The target is a DUF4325 domain-containing protein from Pseudomonadota.

Target sequence: MAYAMNTMRSNISLNQYARGHLVGARATASPLREEVEIALAQGFEVAFDFSGVEATQSFIDELVGVLILRHGPDILGRLIFKSCSEDVQAIIEFVATDRCDQYIKSHSH

Starting nanobody, numbered sequentially along the chain: QLQLVESGGGLVQAGGSMRLSCAASRNVSLDVLGWHRQAPGKQRELVAKIYFPVTNYADSVKGRFTISRDNTKNTVYLQMNSLKVEDTAVYYCAAEDRAENKTYWGQGTQVTVSS

The two are predicted to dock like this:
Amino acid sequence: MAYAMNTMRSNISLNQYARGHLVGARATASPLREEVEIALAQGFEVAFDFSGVEATQSFIDELVGVLILRHGPDILGRLIFKSCSEDVQAIIEFVATDRCDQYIKSHSH
Amino acid sequence: QLQLVESGGGLVQAGGSMRLSCAASRNVSLDVLGWHRQAPGKQRELVAKIYFPVTNYADSVKGRFTISRDNTKNTVYLQMNSLKVEDTAVYYCAAEDRAENKTYWGQGTQVTVSS
Repeated sequence: MAYAMNTMRSNISLNQYARGHLVGARATASPLREEVEIALAQGFEVAFDFSGVEATQSFIDELVGVLILRHGPDILGRLIFKSCSEDVQAIIEFVATDRCDQYIKSHSH
Repeated sequence: QLQLVESGGGLVQAGGSMRLSCAASRNVSLDVLGWHRQAPGKQRELVAKIYFPVTNYADSVKGRFTISRDNTKNTVYLQMNSLKVEDTAVYYCAAEDRAENKTYWGQGTQVTVSS
């Protein structure tokens, strides 16, 4: 029976980090990524709630891209992306693909 | 709200190959995409799933089947090689929206492997 293992999810609402409805700076993302790493180390999945916000590629790369480079592509299975606009969805797809490819090339062999 | 349409099924001889395709009606790059199958009289079982580049396979198909995706076409594929009669089933495309905790299913495509 696995229901307890499947319910441990930390939810992060990104609107609290926005100026207006945009979350942009790597400096905003970096401490948040460190909080995410703590939650992941404790066994949580992490859900990023993008309700009401747009995000820049720099923010998403620092938050998600660096996680992939540090922990490998398998970490994506523990990340959930909620309420993403079409633009945010495209940025996540690009960043995740690019950083997964980078990780694989760096660790081939 | 999300429609999935499979294609590519049919009749194939044992040892042959076949590629299934599943087209989604919206961008599915953030969803878990997968293939399940149901043989007559059996329960539906997972065959393969993909989330970003991370893949998982049923033991019975490892080394023979490959799941892949083309995000520019909102399409997921199942390449099936070295087919066995035991692979005969209706194959269903699935997309799991983890944010909603909801799974969307296609109508299924028949794969029949003849000896």

All structures and binding effects described here were computed, and none was measured.

The first design changed Arg98 to Tyr in the binder's CDR3. The arginine had formed a salt bridge with target Glu45, hydrogen-bonded to the Gly77 backbone and rested against Ile80, close to the like charge of Arg9. The design was predicted to bind far worse than its parent, the starting nanobody. Tyrosine kept only the Ile80 contact, suggesting that the lost polar interactions outweighed any relief from repulsion.

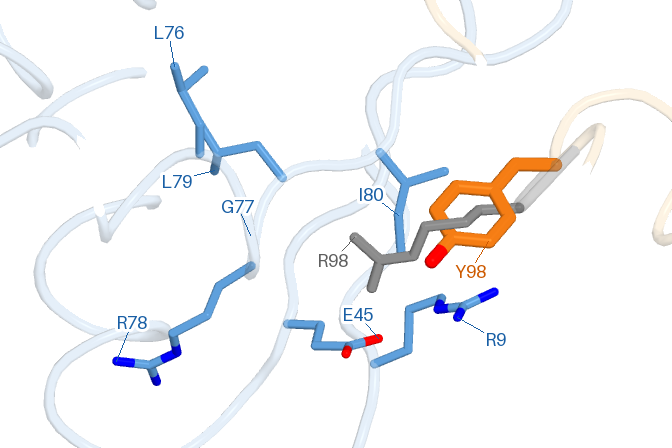
Arg98 to Tyr near target Arg9, Glu45, Gly77 and Ile80, with the old side chain gray, the new one orange and target residues blue. The close-ups each come from a single predicted structure, whose polar contacts are dashed; the description keeps to bonds found in a majority of the models.

Replacing the same Arg98 with Glu reversed the charge facing target Glu45. Predicted binding was far worse, and the complex could not be modelled reliably. Glutamate might have complemented target Arg9, but exchanging a salt bridge for two neighbouring acids probably cost more.

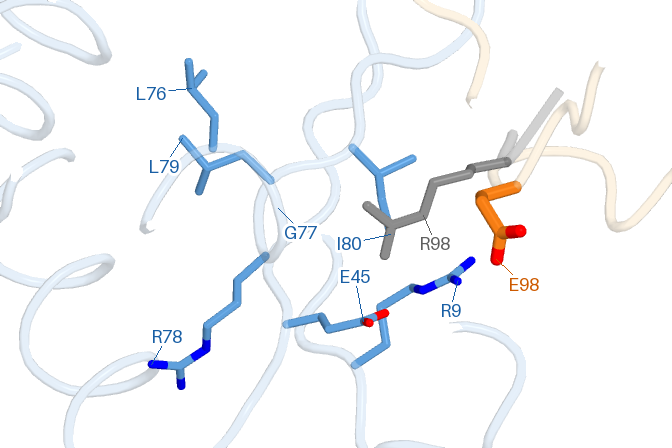
Arg98 to Glu, with target Arg9, Glu45, Gly77 and Ile80.

In CDR2, Phe52 to Leu replaced a ring that had touched target Leu76, Ile92 and Ala96 on the helices and Phe81 on a strand. This design was predicted to bind better and became the parent. Leucine gave up Phe81 and gained Glu93, while binder Pro53 and Val54 both reached target Leu76, and Pro53 also met Ala96. The smaller side chain may have let the whole loop settle closer.

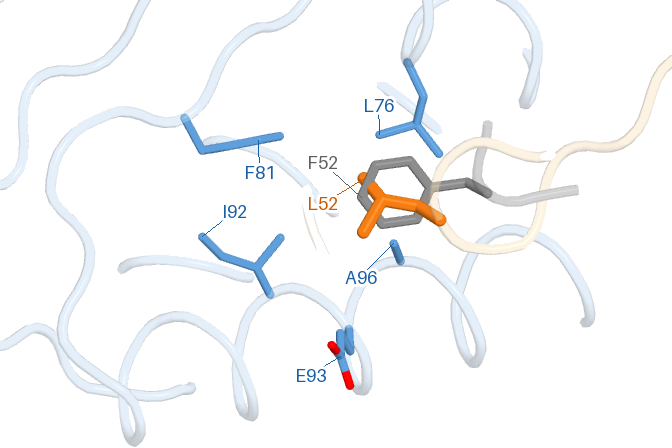
Phe52 to Leu among target Leu76, Phe81, Ile92, Glu93 and Ala96.

Leu52 to Met then altered the binder residue lying against target Leu76, Ile92, Glu93 and Ala96. The prediction was for worse binding. Methionine reached Phe81, as phenylalanine had, but lost Glu93 and Ala96, and binder Val54 left target Leu76. A compact, branched side chain seemed to fit this spot better than a longer one.

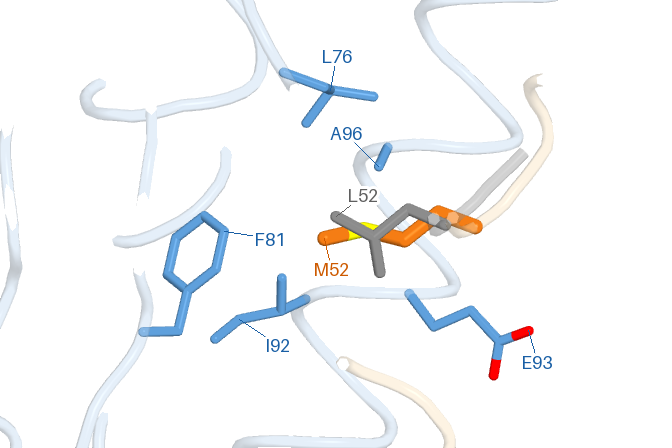
Leu52 to Met among target Leu76, Phe81, Ile92, Glu93 and Ala96.

The next design combined Leu30 to Phe in CDR1 with Val54 to Met in CDR2. In the parent, the leucine touched target Cys84 and Gln89, and the valine touched Pro73 and Leu76. Predicted binding was about the same, and neither replacement was kept. Phenylalanine added target Phe81 and Ile92, and methionine added Asp74, but binder Leu52 lost Ile92, Glu93 and Ala96. The gains and losses may have cancelled.

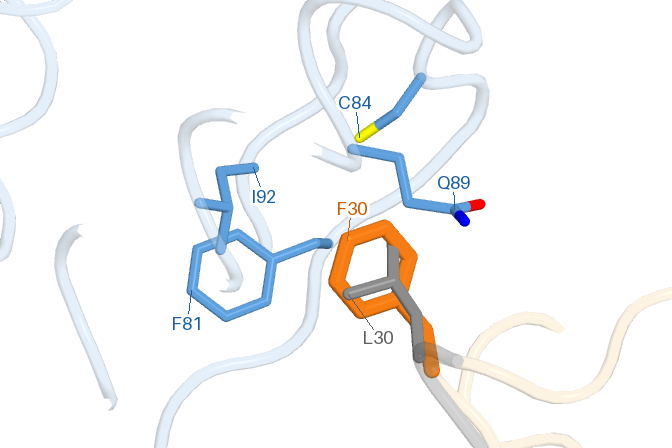
Leu30 to Phe beside target Phe81, Cys84, Gln89 and Ile92.

Pro53 to Ser changed a CDR2 residue nestled against the helical target residues Leu76, Ala96, Thr97 and Cys100. This design was predicted to bind worse than the parent. Serine retained only Cys100, so the proline ring probably supplied useful nonpolar surface and may also have held the loop in shape.

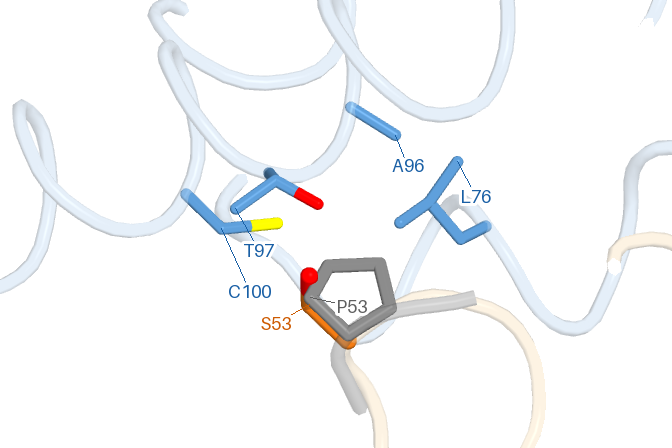
Pro53 to Ser, with target Leu76, Ala96, Thr97 and Cys100.

Nearby in CDR2, Tyr51 to Met replaced a residue that lay against target Leu76 and Gly77 and hydrogen-bonded to the Leu79 backbone. Worse binding was predicted. Methionine touched only Leu76, and binder residues 52 to 54 each lost some contact, as though the ring had helped seat its neighbours.

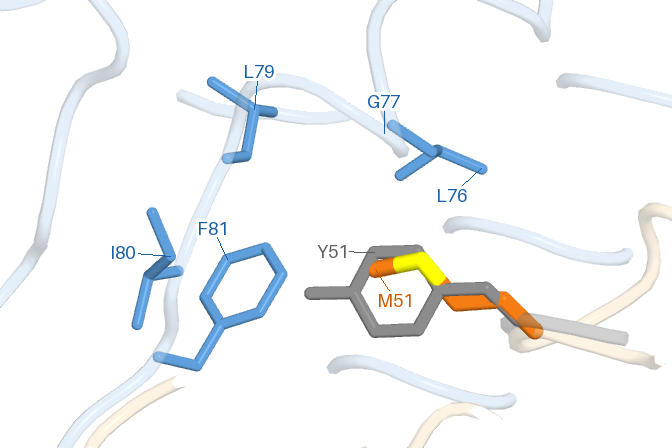
Tyr51 to Met beside target Leu76, Gly77 and Leu79.

Thr55 to Pro altered a CDR2 position with no lasting contact with the target. The design was predicted to bind better and was carried forward as the parent. Proline made no steady contact either. Elsewhere, binder framework residue Asn71 regained packing against target Glu93 while a few other contacts disappeared, which did not explain the gain. Proline may have stiffened the loop in a suitable shape.

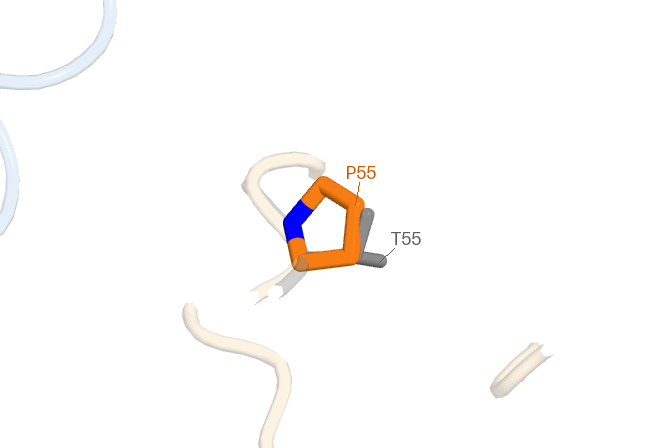
Thr55 to Pro, with no target residue near enough to be drawn.

Ser29 to Ile in CDR1 came together with Glu96 to Asp in CDR3. The serine had hydrogen-bonded to target Gln89, whereas the glutamate had no steady partner on the target. Predicted binding was better, and both replacements passed into the parent. Isoleucine lay against target Gln89 and Glu93, binder Asn27 formed a hydrogen bond to Gln89, and Asp96 made no lasting contact. Added packing along the helix was a plausible cause, but neither replacement was tried alone.

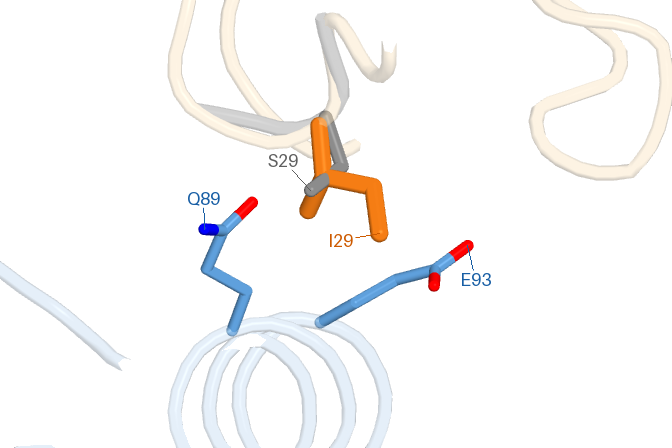
Ser29 to Ile beside target Gln89 and Glu93.

Another pair was Leu30 to Tyr and, in CDR3, Asn101 to Tyr. In this parent the leucine sat among target Phe81, Cys84, Gln89 and Ile92, and the asparagine only grazed Arg9. The pair was predicted to bind far worse. Tyr30 kept those neighbours and hydrogen-bonded to the Gln89 backbone, and Tyr101 packed and hydrogen-bonded with Arg9. However, binder Leu52 traded target Leu76, Ile92 and Ala96 for Phe81. The new bonds apparently could not offset a poorer fit, though this design alone could not show which replacement was responsible.

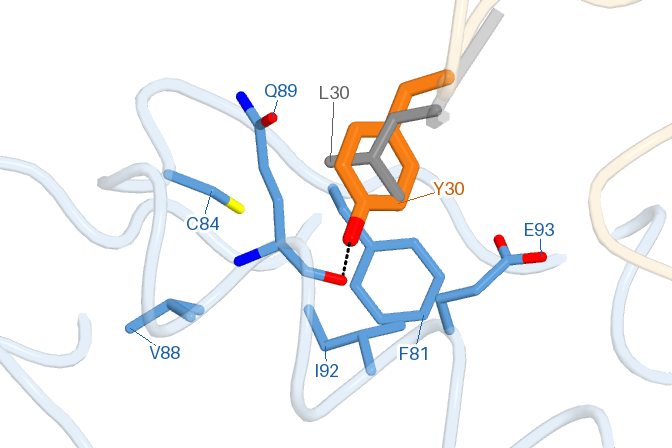
Leu30 to Tyr among target Phe81, Cys84, Val88, Gln89, Ile92 and Glu93.

Asn101 to Asp placed a negative charge where the binder had just brushed target Arg9. Predicted binding was essentially unchanged, so the parent stayed. Aspartate did form a salt bridge with Arg9, but its benefit may have been spent on drawing both charges away from water.

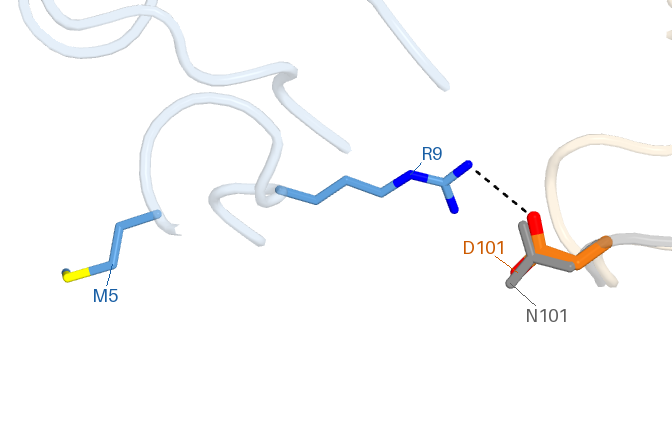
Asn101 to Asp near target Met5 and Arg9.

Leu52 to Lys put a positive charge at the binder position touching target Leu76, Ile92 and Ala96. The design was predicted to bind far worse, and no dependable bound arrangement emerged. The likely reason was that this nonpolar patch offered nothing to compensate for burying a charge.

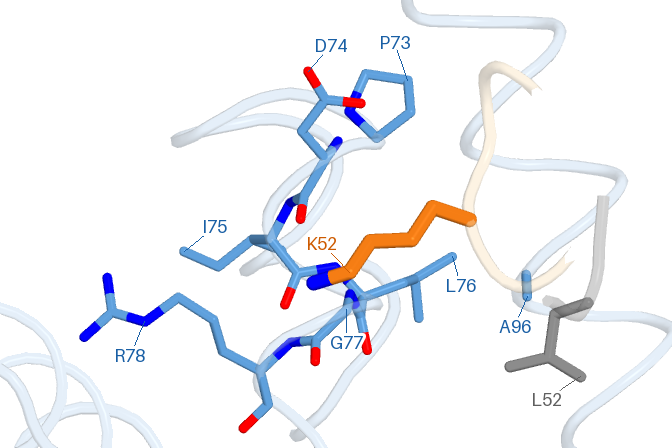
Leu52 to Lys, laid onto the parent's pose, with target Pro73, Leu76, Gly77 and Ala96.

In CDR1, Leu30 to Pro shortened the side chain that reached target Phe81, Cys84, Gln89 and Ile92. Far worse binding was predicted. Proline touched only Gln89, probably leaving the hydrophobic space unfilled, and its constrained backbone may also have distorted the loop.

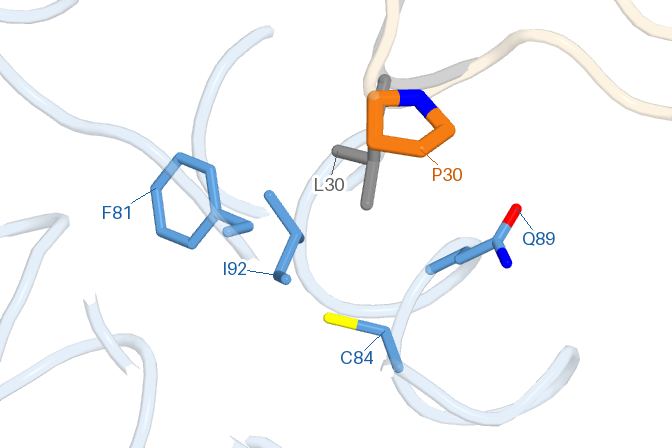
Leu30 to Pro beside target Phe81, Cys84, Gln89 and Ile92.

Tyr51 to Phe removed the hydroxyl from the binder residue that contacted target Leu76, Gly77 and the Leu79 backbone. This design was predicted to bind about as well as the parent and was not kept. Phenylalanine lost the hydrogen bond and Gly77 but packed against Leu76 and Phe81. Taken with the methionine result, this suggested that the aromatic ring mattered more than the hydrogen bond.

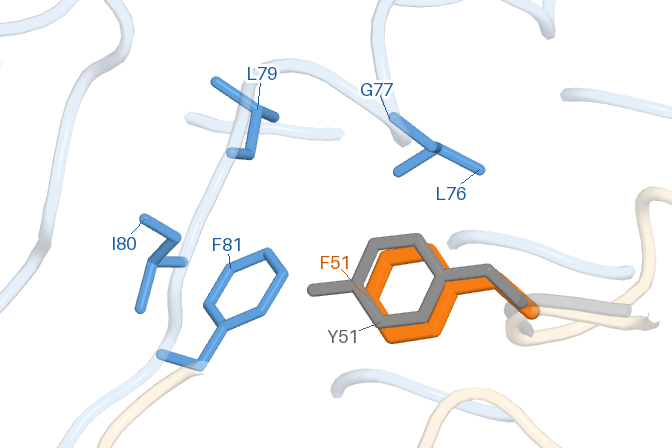
Tyr51 to Phe, with target Leu76, Gly77, Leu79 and Phe81.

Lys49 to Val and Tyr51 to Thr were combined in CDR2. The lysine had no regular target contact, while the tyrosine engaged target Leu76, Gly77 and Leu79. Predicted binding was worse than the parent's. Valine made no steady contact, threonine kept only Leu76, and binder Pro53 lost its contact with that residue. Loss of the ring would fit the other results at position 51, although a contribution from Val49 could not be excluded.

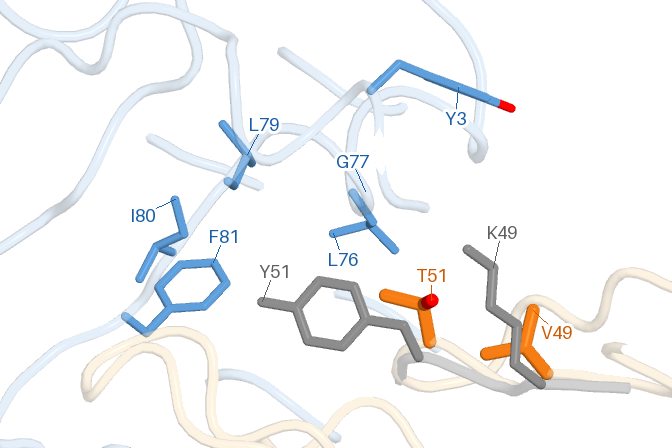
Tyr51 to Thr and Lys49 to Val, with target Tyr3, Leu76, Gly77, Leu79 and Phe81.

Leu30 to Tyr was also made alone, at the binder position surrounded by target Phe81, Cys84, Gln89 and Ile92. It was predicted to bind far worse, so this replacement was enough to account for the earlier double-tyrosine result. Tyrosine again bonded to the Gln89 backbone but lost Cys84, and binder Leu52 left target Ile92 and Ala96. Because the Phe30 design had lost those Leu52 contacts without a net penalty, they were not a full explanation. The hydroxyl may have been hard to accommodate, though Phe30 was tried in an earlier parent and alongside Met54.

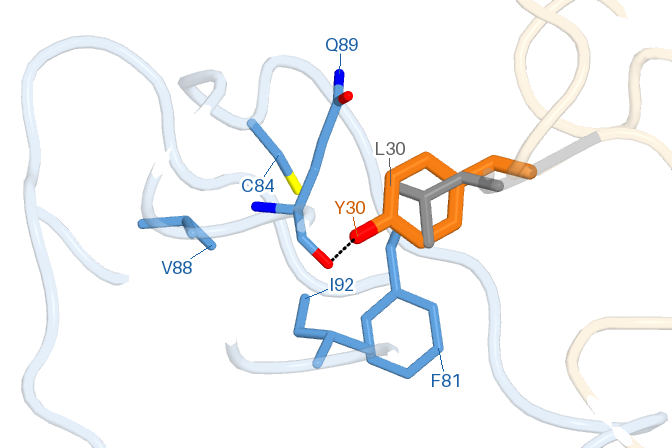
Leu30 to Tyr among target Phe81, Cys84, Val88, Gln89 and Ile92.

The best design overall carried Ser29 to Ile, Phe52 to Leu, Thr55 to Pro and Glu96 to Asp. It was predicted to bind far better than the starting nanobody, and its interface was modelled with confidence.

Its sequence: QLQLVESGGGLVQAGGSMRLSCAASRNVILDVLGWHRQAPGKQRELVAKIYLPVPNYADSVKGRFTISRDNTKNTVYLQMNSLKVEDTAVYYCAADDRAENKTYWGQGTQVTVSS

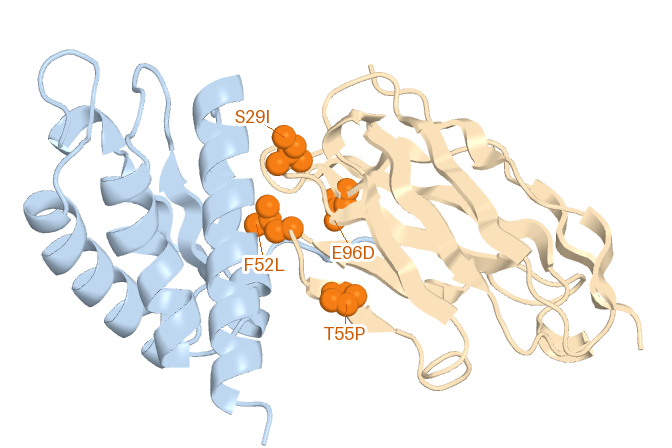
The whole final complex, with the target pale blue, the binder pale orange and side chains that differ from the start as orange spheres.

The predictions favored a binder that covered the target's nonpolar surface around Leu76, Phe81, Ile92 and Ala96 with closely fitting side chains. On the binder, that meant leucine at 30 and 52, an aromatic ring at 51 and proline at 53, with arginine at 98 to engage target Glu45 and the backbone of Gly77 and Leu79. Proline at binder position 55 was favored despite having no steady contact, as was Ile29 together with Asp96. Binder Asn27 and Asn71 supplied hydrogen bonds to target Gln89 and Glu93 but were never varied.

The predictions disfavored tyrosine or proline at binder position 30, loss of the ring at 51, longer or charged side chains at 52, serine at 53, and tyrosine or glutamate at 98. An added hydrogen bond or salt bridge was not in itself enough to improve predicted binding.